The target is a helix-turn-helix domain protein: MPAHSPKFLFGKSIRTLREERGYSQEELAERAGLHRNYVGGIERGERNVGLENIVKLAKALSVKSRDLFESLP

The starting binder is an antibody Fv, made of VH and VL: VH: QVQLVQSGAEVKKPGSSVKVSCKASGYTYYNLLINWVRQAPGQGLEWMGEIDLYYGNTYYNEKFKAKATITADKSTSTAYMELSSLRSEDTAVYYCARLGHGRIIAFAYWGQGTTVTVSS VL: DIQMTQSPSSLSASVGDRVTITCRASQDISKYLNWYQQKPGKAPKLLIYYADKLQSGVPSRFSGSGSGTDFTFTISSLQPEDIATYFCQQKGSFSWTFGGGTKVEIK

Here is the predicted structure of the unmutated complex.
């Protein structure tokens, strides 16, 4: 019973919040000041996201940073 | 429950300015965005812009960039819209609105509207 | 900017009639189209979101359909309380656009 990785769980949270706002990955990237490919990689669990980029994502999604971690241990 | 309560009606002279408020209450700290919508008498609805109540990020409809300044006070959960250099064509009802919960990508919550009348 | 063309601009129908309103987008907007009802002196009320999903508390006589550029809103059996103006709305990148509205009256 392997648990999902933190990167996968975080990426799923980002995708869920993005879709709840009707943002494309391109729109989220623009709002966050990030590259679209980076956002795609985050959502697929392929990126270990640094703290500064976590804060950029929270601002772009209009949530507090803590809300990005609801599904993580 | 989510509520949006707007400031009262305003009567203004041409050339003056007005500041409309929209106070958000009820549970939904996950949904920090407030949208502003205009409706001139007998006319349709026009989206004017949005603001994030916590971070203050704004996006404007290009048509209204020079007319409107949207701000927020996160300590009171209140959005403001200031209209400058008022003209008679700025006479309208101004609404604030919020997205629905979850995947409701639509304005599910509306303020009661603020009537701004610009006349000599 | 995406243009929304809503038709008709007004209509009259009898109680019990089926009423159909259309919106056409100038570009493919997938299913990101909503429908609102507005009664005189009141704020708009959300009826339908994501083209065909009924908002909670909205009577089942209201429905929506469509995808891409062509969208339809239907009242299956018009009631006296359905006298209102109806608006479509789409979500774009960094923007929202409303249709011109359809005033529905009882004859």
């Amino acid at each position: 019973m392997p648990a999902h990785s933190p990167k996968f769980l975080f990426g799923k949270s980002i995708r869920t919040l993005r879709e709840e706002r009707g943002y494309s990955q391109e729109e989220l990237a623009e709002r966050a000041g990030l590259h679209r490919n980076y956002v795609g990689g985050i959502e697929r669990g392929e990126r270990n996201v640094g703290l500064e980029n976590i804060v950029k994502l929270a601002k772009a999604l209009s949530v507090k940073s803590r809300d990005l971690f609801e599904s993580l241990p | 429950q989510v509520q949006l309560v707007q400031s009262g009606a305003e009567v203004k002279k041409p050339g003056s300015s007005v500041k409309v408020s929209c106070k958000a209450s009820g549970y939904t700290y996950y949904n920090l965005l407030i949208n502003w919508v205009r409706q001139a008498p007998g006319q349709g609805l026009e989206w004017m812009g949005e603001i994030d109540l916590y971070y203050g990020n704004t996006y404007y409809n290009e048509k209204f960039k020079a007319k409107a300044t949207i701000t927020a006070d996160k300590s009171t959960s209140t959005a403001y819209m200031e209209l400058s250099s008022l003209r008679s064509e700025d006479t309208a009802v101004y609404y604030c609105a919020r997205l629905g919960h979850g995947r409701i990508i639509a304005f599910a919550y509306w303020g009661q509207g603020t009537t701004v009348t610009v006349s000599s | 900017d995406i243009q929304m063309t809503q038709s008709p601009s007004s209509l009259s129908a009898s109680v019990g009639d089926r009423v159909t309103i259309t919106c056409r987008a100038s570009q493919d907007i997938s299913k990101y189209l909503n429908w609102y009802q507005q009664k005189p002196g009141k704020a708009p009320k959300l009826l339908i979101y994501y083209a065909d999903k009924l908002q909670s508390g909205v009577p089942s006589r209201f429905s929506g359909s469509g995808s891409g550029t062509d969208f339809t809103f239907t009242i299956s059996s018009l009631q006296p309380e359905d006298i209102a103006t109806y608006f479509c709305q789409q979500k774009g990148s960094f923007s929202w656009t409303f249709g011109g509205g359809t005033k529905v009256e009882i004859k």

The site spans several target helices and their adjoining loops. At the start, CDR-H3 lies against target E19 to G22, CDR-L3 meets the charged helix bearing E27, E30 and R31, and CDR-H1 and CDR-H2 cover A58 to K64 while also reaching R21 and R31, respectively.

Binder residues are marked VH or VL, and unmarked residues belong to the target. Numbering is sequential along each chain and follows no antibody scheme. Structures and outcomes alike are computed rather than measured, reflecting a prediction model's view of each variant's interface.

## Design 1: VL F94->K

The mutation VL F94->K underperforms the starting design in silico. The phenylalanine rests against E27, E30 and R31, and its backbone hydrogen-bonds to E27. Lysine trades all of this for a salt bridge with E30, while VH N57 gains a hydrogen bond to the K59 backbone. An ion pair apparently does not repay the lost packing and backbone bond, so the phenylalanine stays.

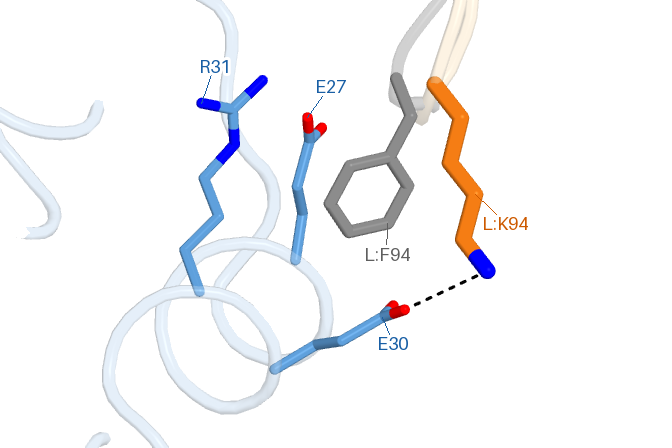
VL F94->K beside E27, E30 and R31, with the old side chain in gray, the new one in orange and target residues in blue. Dashes in these pictures mark polar contacts in a single prediction; a bond that most other predictions lack is treated as absent in the text.

## Design 2: VH L32->Y

With VH L32->Y, the design outperforms the start in silico. Leucine packs only against S62, whereas tyrosine also reaches V63 and makes a backbone hydrogen bond to S62. Nearby, VH N57 settles against K59 and VH D52 loses its packing with S62. The larger ring probably covers this target loop more fully, and the mutation is carried forward.

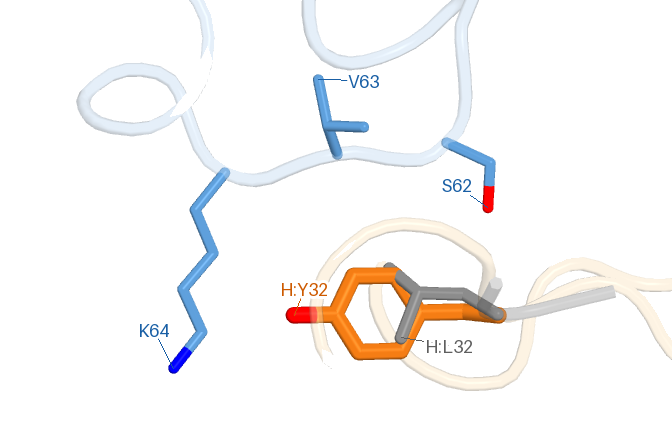
VH L32->Y with target S62, V63 and K64.

## Design 3: VH Y30->N

VH Y30->N outperforms the best design so far in silico and is kept. Both residues lie against V63 and hydrogen-bond to R21 through their backbone, but asparagine adds a hydrogen bond to D67. That bond may help, or the position may simply be more comfortable without a bulky aromatic ring.

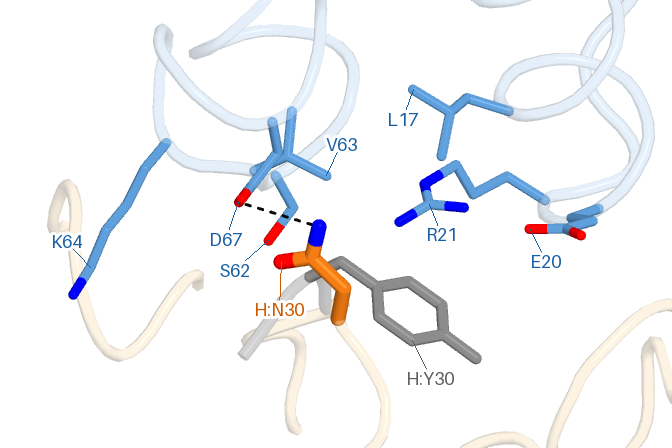
VH Y30->N among target L17, E20, R21, S62, V63, K64 and D67.

## Design 4: VH N30->W and VH Y55->V

Together, VH N30->W and VH Y55->V underperform the best design so far by a wide margin in silico, and both are dropped. The model cannot place this binder reliably, so its new contacts are unknown. Beforehand, VH N30 touches R21, V63 and D67, while VH Y55 covers A58, K59 and V63 and hydrogen-bonds to the V63 backbone. Tryptophan may crowd its site, and valine lacks tyrosine's reach and hydroxyl, but the effects cannot be separated.

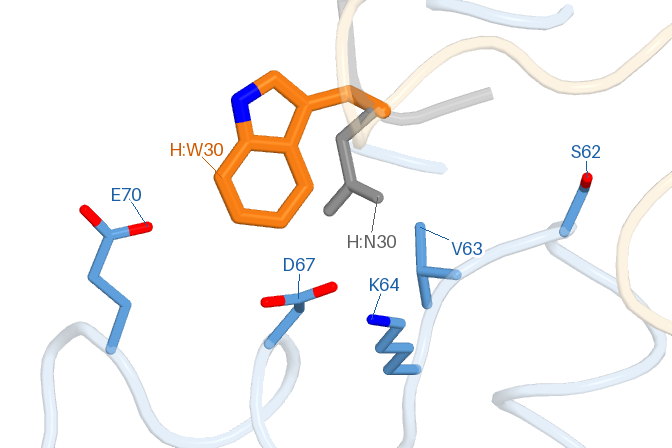
VH N30->W laid onto the earlier design's pose, with target S62, V63, K64, D67 and E70.

## Design 5: VH D52->S and VL S93->R

Together, VH D52->S and VL S93->R outperform the best design so far in silico, and both are carried forward. Serine at VH 52 preserves the hydrogen bond to S62. At VL 93, a serine that only grazes E27 becomes an arginine that lies along E26 and E27 and forms salt bridges with E26 and E30. Elsewhere, VH Y32 gains a backbone-to-backbone hydrogen bond with S62, and VH N30 loses its bond to D67. A long, positive side chain plausibly suits this acidic patch, though neither mutation is tested alone, so neither can take the credit.

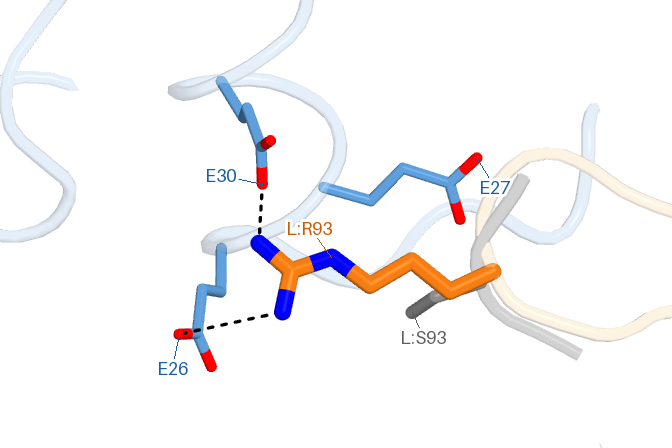
VL S93->R with target E26, E27 and E30.

## Design 6: VH Y54->Q

In silico, VH Y54->Q underperforms the best design so far, and the tyrosine is retained. Both side chains pack against K64, so the contacts do not explain the difference. Possibly a flat ring supports the lysine's hydrocarbon stem better than a flexible amide does.

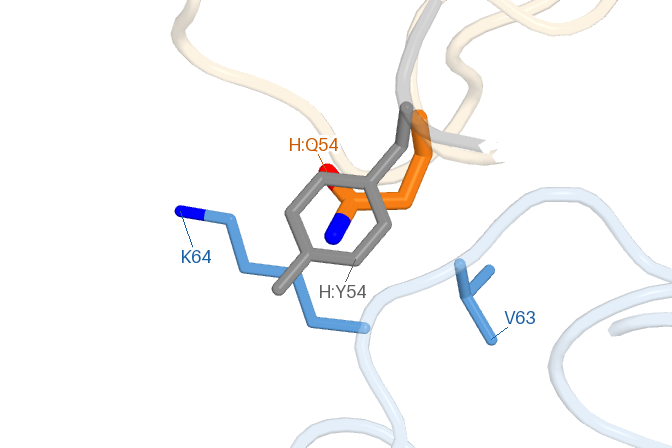
VH Y54->Q beside target V63 and K64.

## Design 7: VH I105->V

The VH I105->V design is about level with the best design so far in silico and is not adopted. Isoleucine sits on R21 and G22, while the shorter valine meets E20 instead, and VH R103 loses its packing against E19. The position seems to tolerate a slightly smaller hydrophobic side chain, even with shifted contacts.

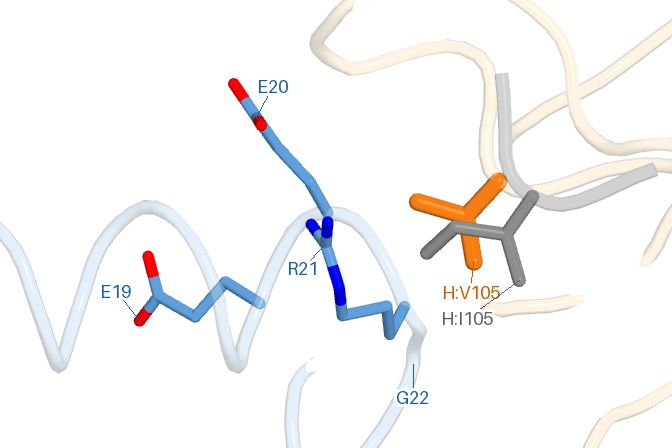
VH I105->V with target E19, E20, R21 and G22.

## Design 8: VH L99->Q

VH L99->Q leaves performance essentially unchanged in silico, so the leucine stays. Leucine only brushes E20 and R21. Glutamine hydrogen-bonds to the E20 backbone, while VL K91 loses contact with G22. A new hydrogen bond need not be a net gain, since a polar group generally gives up bonds to water to form it.

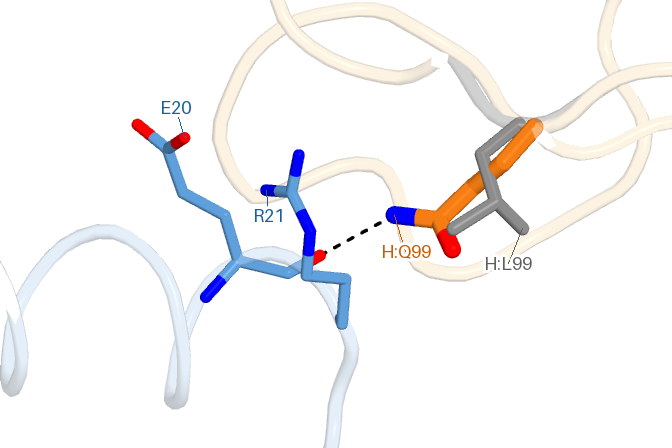
VH L99->Q near target E20 and R21.

## Design 9: VL F94->L

With VL F94->L, the design roughly matches the best design so far in silico and is not taken forward. Leucine keeps the packing against E27, E30 and R31 and the backbone hydrogen bond to E27, although VL K91 slips off G22. Set beside the lysine of design 1, this suggests that the position needs nonpolar bulk, with or without a ring.

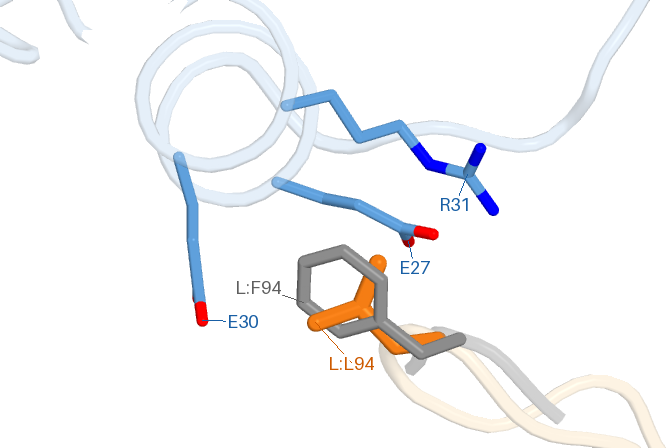
VL F94->L beside target E27, E30 and R31.

## Design 10: VH E50->G

VH E50->G greatly underperforms the best design so far in silico and is discarded. The glutamate forms a salt bridge with R31, and with glycine in its place the model finds no dependable arrangement for the complex. The salt bridge may be an anchor, although glycine also removes bulk and loosens the backbone, so charge may be only part of the reason.

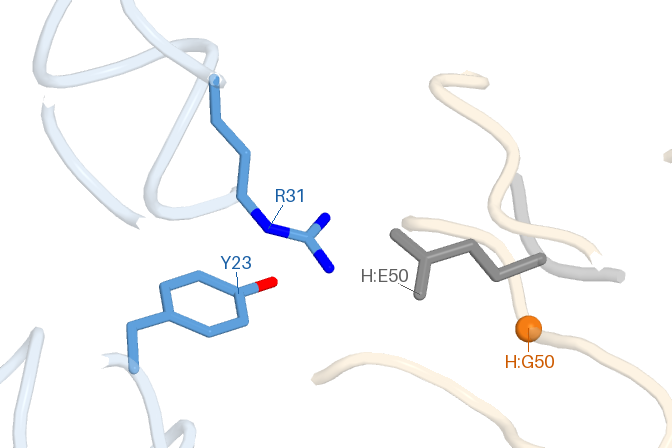
VH E50->G with target Y23 and R31.

## Design 11: VH N31->Q and VH Y32->E

Combining VH N31->Q with VH Y32->E gives a design that heavily underperforms the best so far in silico, and neither is kept. Glutamine at VH 31 rests on R21 as asparagine does. Glutamate at VH 32, however, scarcely reaches S62, giving up tyrosine's backbone bond there and its packing across S62, V63 and K64. Packing also disappears between VH N30 and V63, VL K91 and G22, and VL R93 and E27. The contacts point toward the missing ring, but the pair does not isolate it.

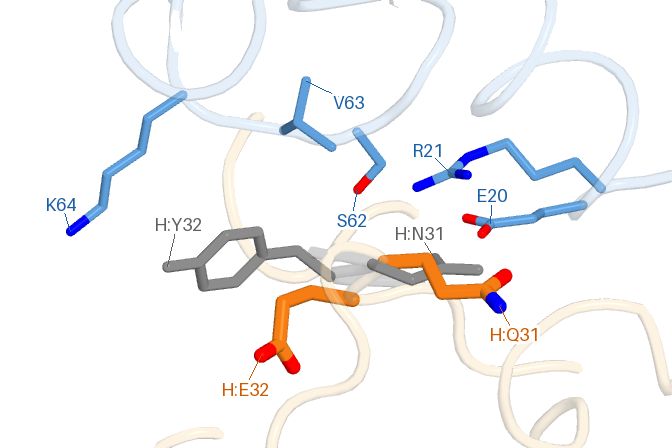
VH N31->Q and VH Y32->E with target E20, R21, S62, V63 and K64.

## Design 12: VH Y32->D and VH R103->G

The pair VH Y32->D and VH R103->G underperforms the best design so far by a large margin in silico and is set aside. Aspartate keeps only a glancing contact with S62, where tyrosine covers S62 to K64. Glycine gives up arginine's salt bridge with E19 and nearly all its packing against E19 and E20, and VL K91 leaves G22. Separate parts of the interface thin out at once, and either loss could contribute.

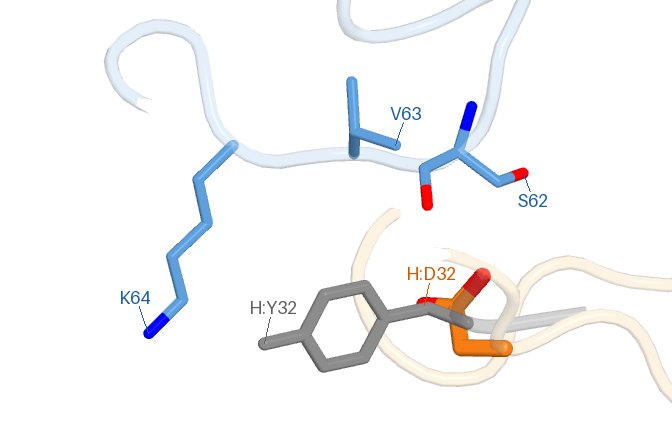
VH Y32->D beside target S62, V63 and K64.

## Design 13: VH R103->L

In silico, VH R103->L is on a par with the best design so far, which keeps its arginine. Leucine loses the E19 salt bridge but still lies against E19 and E20, and VL R93 gains a hydrogen bond to the E26 backbone. The charge at VH 103 therefore looks dispensable, at least when a side chain remains to cover this surface.

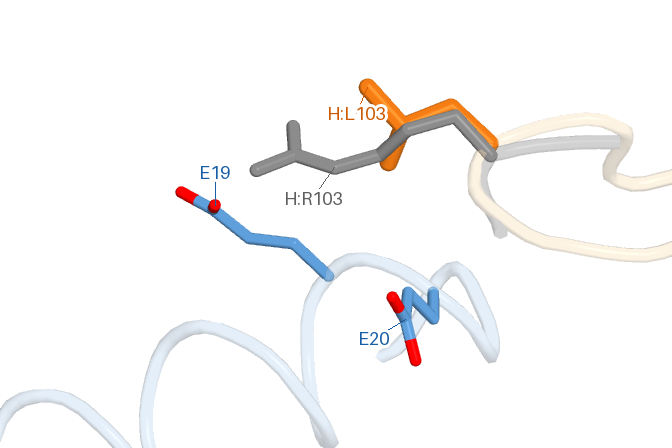
VH R103->L with target E19 and E20.

## Design 14: VL K91->S

The mutation VL K91->S underperforms the best design so far in silico and is dropped. Lysine contacts G22 and Y23 and forms a salt bridge with E27, despite sitting near the like-charged R31. Serine hardly reaches G22, and packing is also lost between VH I105 and R21 and between VL R93 and E26 and E27. New hydrogen bonds join VH E50 to Y23, VH N57 to the K59 backbone and VH Y59 to E30. They apparently fail to replace what the lysine's length and charge provide.

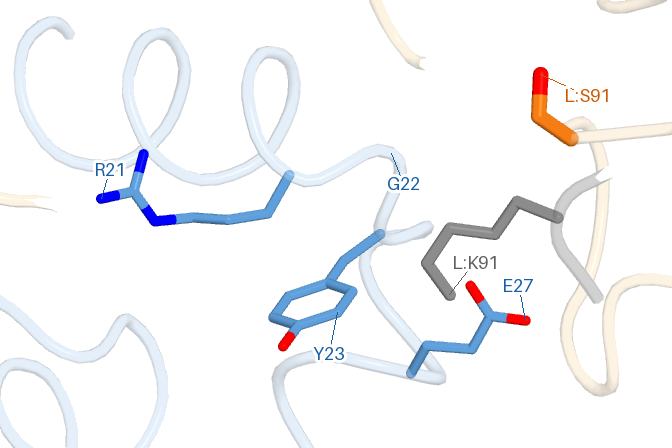
VL K91->S among target R21, G22, Y23 and E27.

## Design 15: VH I105->E

With VH I105->E, the design severely underperforms the best so far in silico, so the isoleucine remains. Glutamate still touches G22 but exchanges R21 for E20. The light chain loses the packing of VL K91 on G22 and VL R93 on E27, along with the VL F94 backbone bond to E27. New contacts from VH N30, VH E50 and VH N57 do not compensate. Since valine also shifts toward E20 without penalty, the likely problem is a negative charge beside E19 and E20.

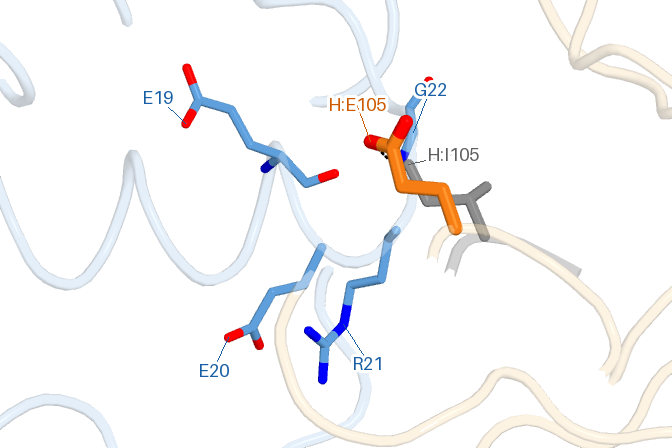
VH I105->E with target E19, E20, R21 and G22.

## Design 16: VH S52->T

VH S52->T sharply underperforms the best design so far in silico and is not kept. Threonine retains the hydrogen bond to S62 and adds packing there. Meanwhile, VH Y55 stops packing against S62 and V63 and gains hydrogen bonds to S65, and VH N30 meets D67. Aspartate and serine both work at VH 52, so threonine's branch close to the backbone may be what displaces VH Y55. A small mutation can matter through its neighbours.

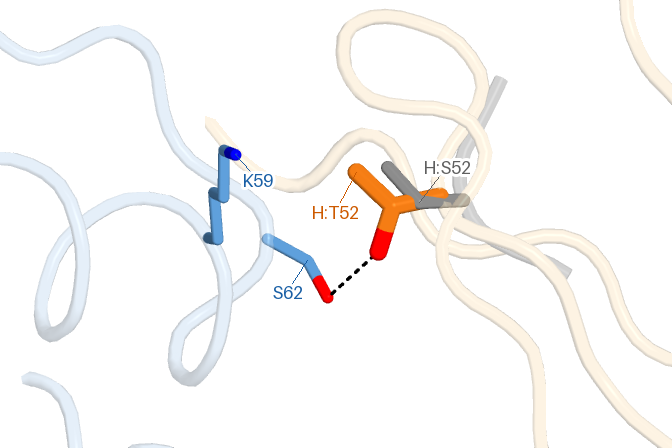
VH S52->T near target K59 and S62.

## Design 17: VH N30->R

The VH N30->R design performs much like the best so far in silico, and the asparagine is retained. Arginine keeps the V63 contact, reaches L17 and forms salt bridges with E20 and E70, but loses the backbone hydrogen bond to R21. The gains may be offset by that loss and by the cost of ordering a long, flexible side chain.

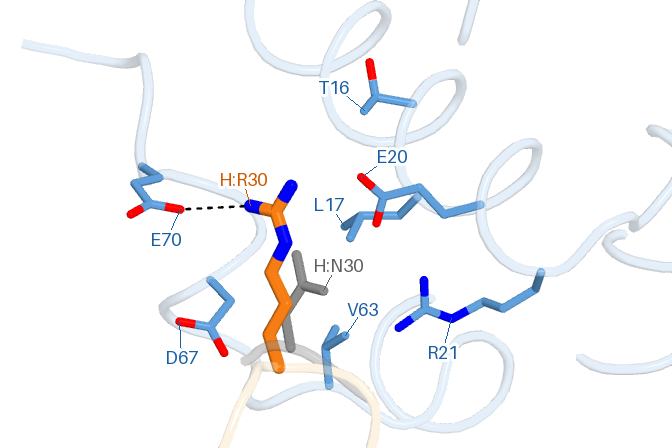
VH N30->R among target T16, L17, E20, R21, V63, D67 and E70.

## The final design

The overall best is design 5, which carries VH Y30->N, VH L32->Y, VH D52->S and VL S93->R. It far outperforms the start in silico, and its interface is predicted with confidence.

Its sequence is: VH: QVQLVQSGAEVKKPGSSVKVSCKASGYTYNNYLINWVRQAPGQGLEWMGEISLYYGNTYYNEKFKAKATITADKSTSTAYMELSSLRSEDTAVYYCARLGHGRIIAFAYWGQGTTVTVSS VL: DIQMTQSPSSLSASVGDRVTITCRASQDISKYLNWYQQKPGKAPKLLIYYADKLQSGVPSRFSGSGSGTDFTFTISSLQPEDIATYFCQQKGRFSWTFGGGTKVEIK

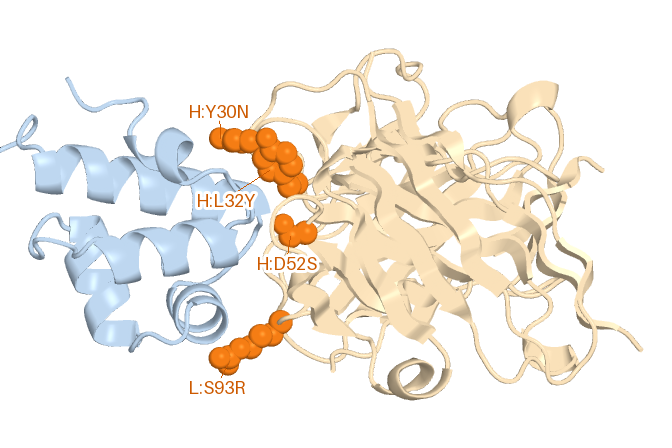
The whole final complex, with the target in pale blue, the binder in pale orange and side chains that differ from the start as orange spheres.

## What this target wants

Around the target's S62 to K64 loop, the predictions favor aromatic cover from tyrosines at VH 32 and VH 54, and probably VH 55, which is mutated only in a pair. Beside them, they favor a small hydrogen-bonding residue such as serine at VH 52, and asparagine or arginine over a bulky ring at VH 30.

Along the E26 to R31 helix, they favor complementary charges: VH E50 facing R31, VL K91 facing E27 and, with less direct evidence, VL R93 facing E26 and E30. Nonpolar packing suits VL 94, where phenylalanine and leucine both serve. Near E19 to G22, VH 105 takes isoleucine or valine, and VH 103 appears to need reach more than charge.

The predictions argue against an acid at VH 105 and probably at VH 32, threonine at VH 52, glutamine at VH 54, lysine at VL 94, and cutting back VH E50 or VL K91. An added salt bridge or hydrogen bond is no guarantee of better predicted binding, especially when it costs existing packing.